Engineer: The target is the surface-adhesin protein E-like domain-containing protein from Saezia sanguinis.

Target sequence: MSLMRRTHHAMLALAVISGFSASSMASANEALWTLIPGTETAPIFIDQSSIQPSQQNLAWRTATLLAQPFDNETPPRPVPNASATMEITVDCTLRAIRTDAMHQFNQAYAKGEVVKSMTMENNDFQNAQTAQGDVFIVNTVCK

Starting minibinder: DIEIEVVEDEDVELEDDDEVTMETETDGDTLTVYVKVNGKVVKTLNVKDKGGMDRPIILYRVFLIIIKLLKK

Folding the sequences together gives this model.
């Protein structure tokens, strides 16, 4: 859950003082990508701005991860036409992670359009106290 | 690294409004992945994690494979 509303666009109904136009209104939240340790060769980031409490359970929080492929150049550069997000839930009491959905984008850093999606059904929380990246995710989400 | 074995592979023609979902089951070091289209299992994969990889990395790689398997 945690369907907390992002900041809303200005409502047109209040344009009674008709000299003003808001030329662009978008969600005010910007991603705050943090590289998950141990993923340097296949980078996975967590968006710290995406962390929200879950309405389904007081011990749960949700977050968005980003898988951003890089090319094999020196230095490596992000592939401009591909990225993927993973929506996760973390049980902060059990320190376990569950993946809820995955989306593939046609631009880097989750920009552009979603071209493929997959939703997880009946998925289980997996203990996240052993692998380095899992521990980092839980610590980051549950602080 | 991971090893992936495709156990069940039905041919399916995806339409734009089809709902694609995934269910996983863990048994020891083996992850079984069921890929469903509109609730019907069309692909089953067995994934073994030989190196203790982080779960999100495993699922990302499986996702990429599933996308390829679901093409035409």
């Amino acid at each position: 859950m945690s369907l907390m509303r992002r900041t809303h666009h200005a409502m047109l109904a209040l344009a009674v003082i008709s000299g003003f136009s808001a030329s662009s209104m978008a969600s005010a939240n910007e991603a705050l990508w943090t590289l998950i340790p141990g993923t340097e060769t296949a980078p996975i980031f967590i968006d710290q701005s995406s962390i929200q409490p879950s309405q389904q359970n007081l011990a749960w929080r949700t977050a968005t991860l980003l898988a951003q492929p890089f090319d094999n150049e020196t230095p490596p550069r992000p592939v401009p036409n591909a990225s993927a997000t993973m929506e996760i839930t973390v049980d902060c009491t059990l320190r376990a992670i569950r993946t809820d959905a995955m989306h593939q984008f046609n631009q880097a850093y989750a920009k552009g359009e979603v071209v493929k999606s997959m939703t997880m059904e009946n998925n289980d929380f997996q203990n996240a106290q052993t692998a380095q990246g899992d521990v980092f995710i839980v610590n980051t989400v549950c602080k | 690294d991971i090893e992936i074995e495709v156990v069940e592979d039905e041919d399916v023609e995806l339409e734009d409004d089809d709902e694609v979902t995934m269910e996983t089951e863990t048994d020891g070091d083996t992850l079984t992945v069921y890929v469903k289209v509109n609730g019907k299992v069309v692909k089953t994969l067995n994934v073994k994690d030989k190196g203790g990889m982080d779960r999100p990395i495993i699922l990302y790689r499986v996702f990429l494979i599933i996308i390829k398997l679901l093409k035409k």

Analyst: Every structure and outcome here is computed, and none has been confirmed by experiment.

Engineer: Is predicted binding impaired by M22R/E23D/D54S?

Analyst: Yes, impaired. On the binder's second strand, Arg22 keeps methionine's contacts with target Met118 and Met120, but brings a charge to a greasy patch. Asp23 no longer crowds target Glu121, and loop residue Ser54 trades hydrogen bonds to the backbone of target Gly133 and Asp134 for one to Asp134. The charge at 22 may be the cost, though the three mutations can't be separated.

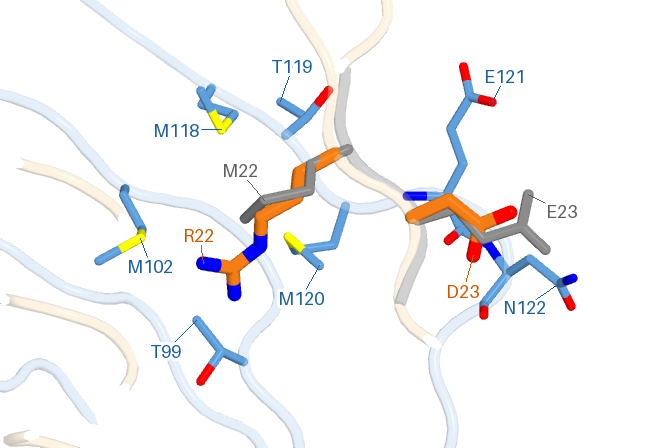
M22R and E23D near target Met118, Met120, Glu121 and Asn122, with old side chains gray, new ones orange and target residues blue. The close-ups each come from a single predicted structure, whose polar contacts are dashed; a bond that most other predictions lack is treated as absent in the text.

Engineer: Is D54P expected to raise or lower affinity?

Analyst: To raise it greatly, and it joins the working design. Asp54 hydrogen-bonded to the target's backbone but sat near the like charge of target Asp134. Proline lies against Gly133, Asp134 and Ile137 of that helix, while binder Pro56 gains target Ile88 and Ile97. Removing the repulsion and stiffening the loop before the binder's helix probably both help.

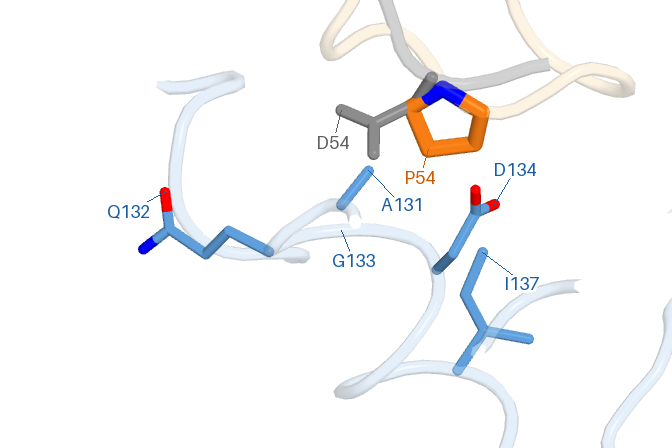
D54P beside target Gly133, Asp134 and Ile137.

Engineer: How does K36H/P54K/I57V fare against the working design?

Analyst: Far worse, by prediction. His36, on the binder's third strand, loses lysine's salt bridge to target Glu121. Lys54 touches only target Gly133, although its charge might seem to suit Asp134. In the binder's helix, Val57 keeps target Ile44 and adds Thr39. The lost bridge and lost proline are both plausible causes.

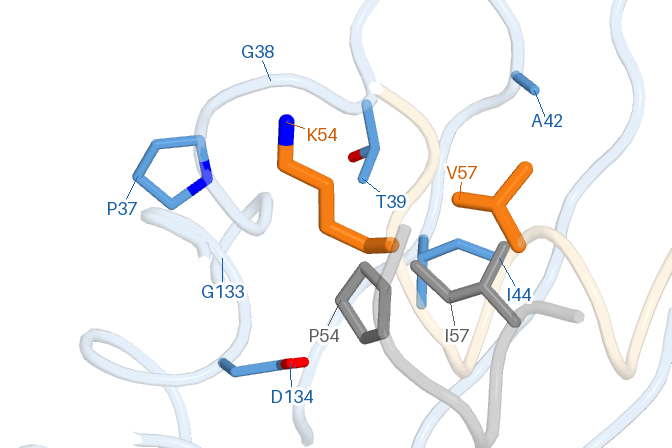
P54K and I57V with target Thr39, Ile44, Gly133 and Asp134.

Engineer: Rate T21I as positive, negative or null for affinity.

Analyst: Null, most likely, so Thr21 stays. Isoleucine on this strand still touches target Glu121, but gives up the hydrogen bond to it and the contact with Thr119. That bond appears dispensable.

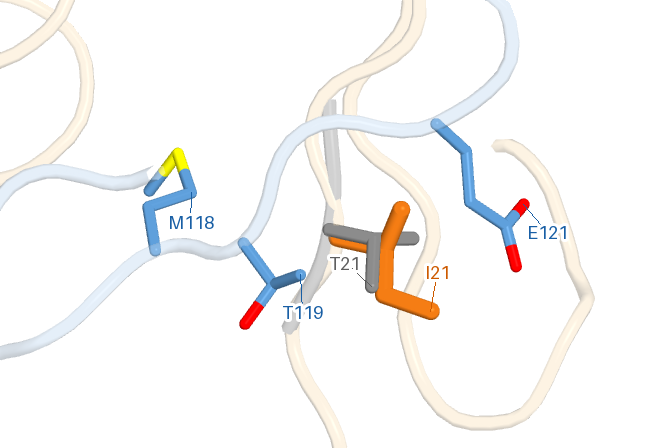
T21I beside target Thr119 and Glu121.

Engineer: Does L64S impair modelled binding?

Analyst: No, it's preserved, and the working design is unchanged. Leu64, in the binder's helix, only grazes target Gln104, and serine makes no lasting contact, so there seems little to lose.

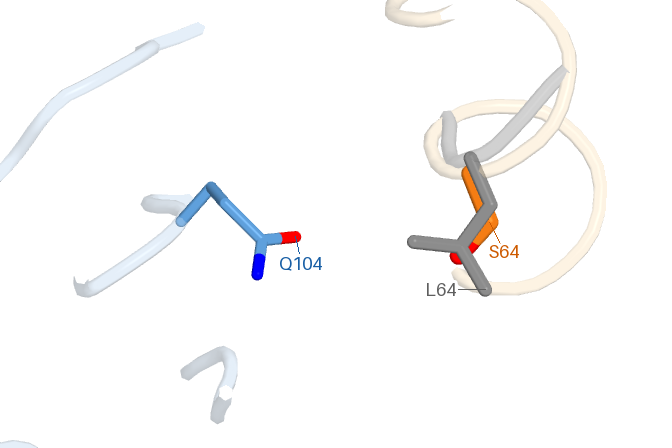
L64S near target Gln104.

Engineer: Should V20L enhance or reduce affinity?

Analyst: It's expected to enhance it, and it carries forward. Both side chains rest on target Met118, but Leu20 also restores a backbone hydrogen bond to Thr119 that the starting design had. Binder Leu14 now reaches target Lys116. The longer side chain may seat the binder's strand better along the target's.

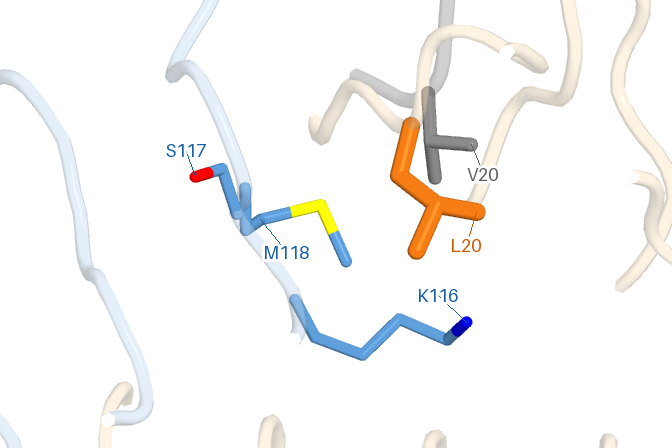
V20L beside target Lys116, Ser117 and Met118.

Engineer: How does the M22I variant compare?

Analyst: It's predicted to fare worse, so Met22 stays. Isoleucine keeps the contacts with target Met118 and Met120 and the backbone bonds to Thr119 and Glu121, so contacts don't explain the loss. A flexible, unbranched, nonpolar chain may fit best between those methionines, which would also agree with the Arg22 variant.

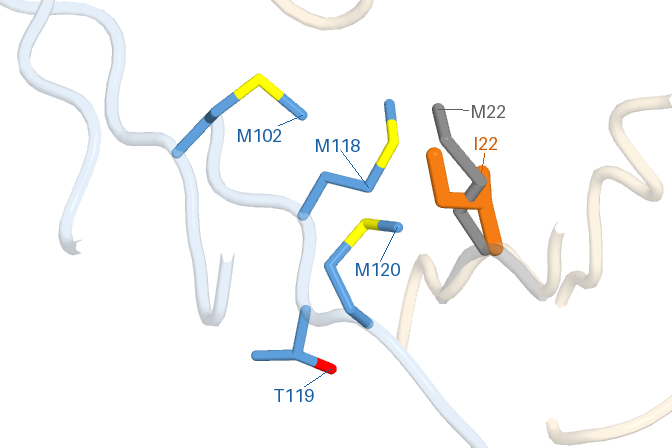
M22I among target Met102, Met118 and Met120.

Engineer: Is V41I positive, negative or null?

Analyst: Probably null, and it isn't kept. On the binder's fourth strand, neither valine nor isoleucine makes a steady contact with the target.

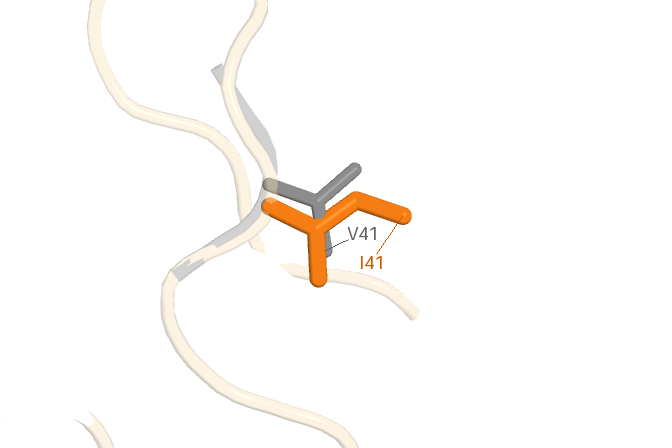
V41I, with no target residue close enough to draw.

Engineer: Is binding predicted to suffer with P54D?

Analyst: Yes, severely, so proline stays. Aspartate recovers its hydrogen bonds to the target's backbone, but again faces Asp134 and loses Ile137. Binder Pro56 also lets go of target Ile88 and Ile97. The hydrogen bonds apparently can't make up for the repulsion and lost packing.

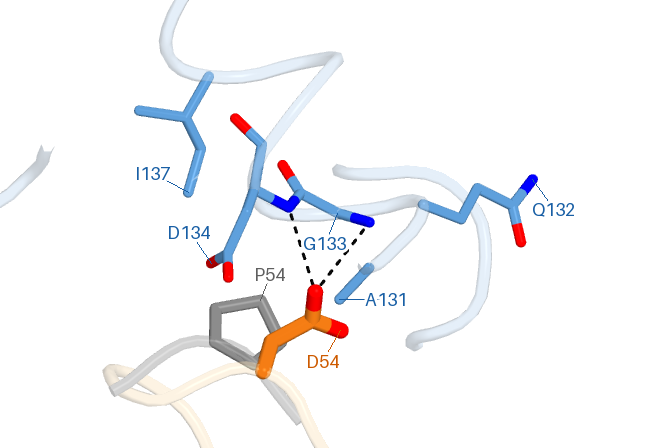
P54D beside target Gly133, Asp134 and Ile137.

Engineer: Is T21S/Y60F/I67T expected to enhance or reduce affinity?

Analyst: Neither, so it's set aside. Ser21 keeps the hydrogen bond to target Glu121, and Thr67 still meets Gln104 and Lys116. In the binder's helix, Phe60 retains tyrosine's contacts with target Ile44, Ala67, Ala84 and Met86, adding Leu65, Leu66 and Thr85. However, binder Pro54 and Pro56 lose some packing, so gains and losses may cancel.

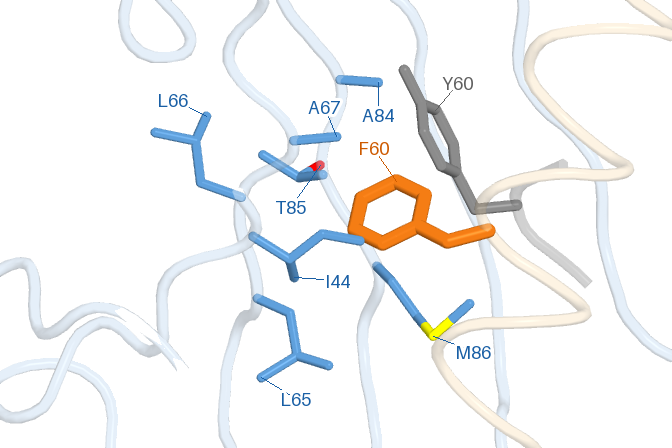
Y60F against target Ile44, Leu65, Ala67, Ala84 and Met86.

Engineer: How does T26Q/Y60F/L64F fare against the working design?

Analyst: Better, in the model, and all three carry forward. Gln26, on the second strand, loses threonine's faint touch on target Gln126. Phe60 again spreads across the target's sheet, and Phe64 reaches Ala67 and Ala84, where leucine merely brushed Gln104. Alanines leave room for a flat ring to lie over them. That makes Phe64 a plausible contributor, perhaps together with Phe60, but no variant isolates it.

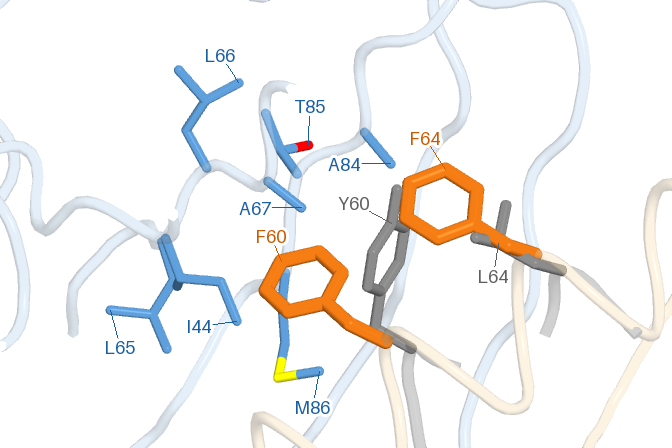
Y60F and L64F over target Leu65, Ala67, Ala84 and Met86.

Engineer: How would you rate T24L for affinity?

Analyst: Most likely null, so Thr24 stays. Leucine on the second strand settles against target Met120, which threonine hardly reached, and binder Val35 gains Met118. The extra nonpolar contact brings no evident benefit.

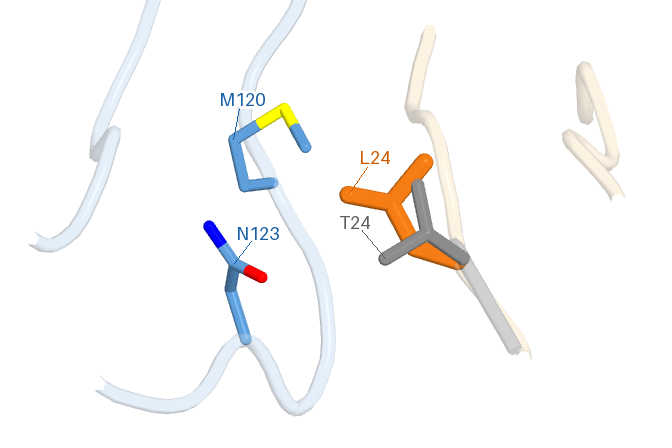
T24L near target Met120 and Asn123.

Engineer: Does K48R impair predicted binding?

Analyst: No, it's preserved, and Lys48 remains. This fourth-strand position keeps its positive charge, and neither side chain engages the target.

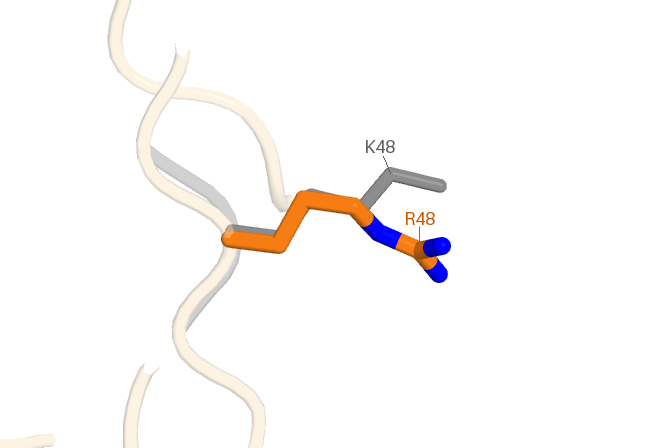
K48R, with no target residue within drawing range.

Engineer: Would you expect E23K to raise or lower affinity?

Analyst: Neither is expected, and it isn't adopted. Glu23 hydrogen-bonds to target Asn122 while sitting near the like charge of Glu121. Lysine touches Glu121 without forming a salt bridge, and binder Thr24 picks up a backbone hydrogen bond to Asn122. This repulsion seems to cost little.

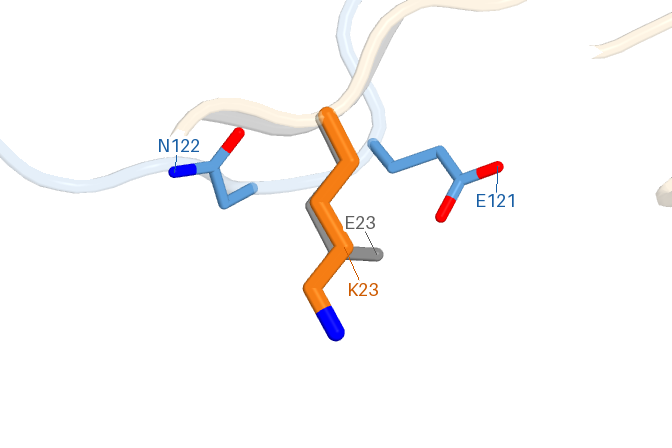
E23K beside target Glu121 and Asn122.

Engineer: How does I67T fare by itself?

Analyst: About equally, by prediction, so Ile67 stays. Threonine, late in the binder's helix, keeps target Gln104 and adds Lys116. These polar neighbors seem to accept either side chain.

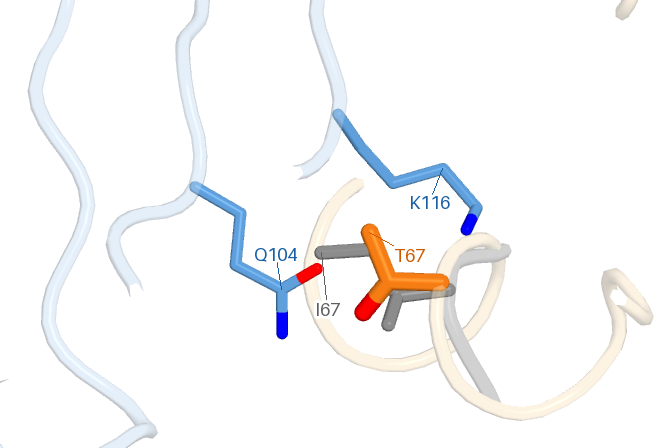
I67T near target Gln104 and Lys116.

Engineer: Rate E23L as positive, negative or null.

Analyst: Null, most likely, and Glu23 stays. Leucine removes the like charge and rests on target Glu121, while binder Thr24 takes over hydrogen bonding to Asn122. With acidic, basic and nonpolar residues faring alike, this position looks permissive.

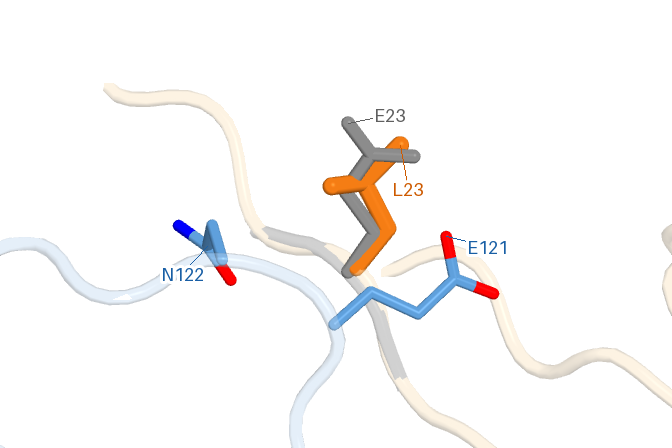
E23L beside target Glu121 and Asn122.

Engineer: Which design comes out best overall?

Analyst: The one carrying V20L/T26Q/D54P/Y60F/L64F. It's predicted to bind far better than the start, with a confidently modelled interface.

Final sequence: DIEIEVVEDEDVELEDDDELTMETEQDGDTLTVYVKVNGKVVKTLNVKDKGGMPRPIILFRVFFIIIKLLKK

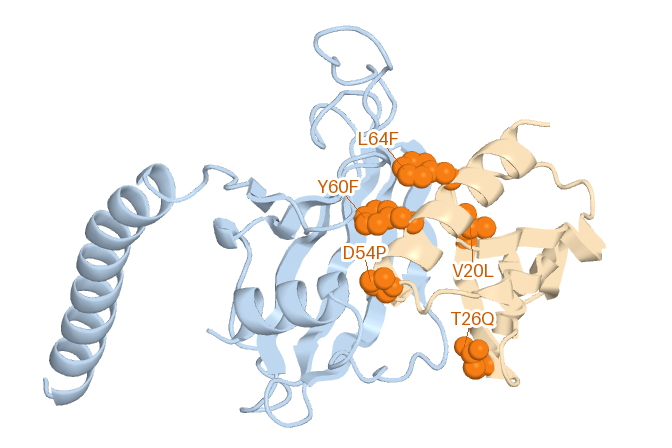
The final complex, with the target pale blue, the binder pale orange and side chains that differ from the start as orange spheres.

Engineer: What does this target want from a binder?

Analyst: The predictions favor a strand that pairs with the backbone of target Thr119 and Glu121, with leucine at binder position 20 and methionine at 22 covering the target's methionines. They favor proline at 54, against target Gly133 and Asp134. They also favor a nonpolar helix face on the target's sheet: Pro56 on Leu65 and Met86, Phe60 and Phe64 over Ala67 and Ala84, and Phe63 on Met102 and Met118, although these preferences aren't individually established.

Binder positions 21, 23, 24, 41, 48 and 67 tolerate the substitutions tried. The clearest things to avoid are aspartate at 54 and isoleucine at 22. Arginine at 22, lysine at 54 and losing the salt bridge from binder Lys36 to target Glu121 are also suspect, though each appears only alongside other mutations.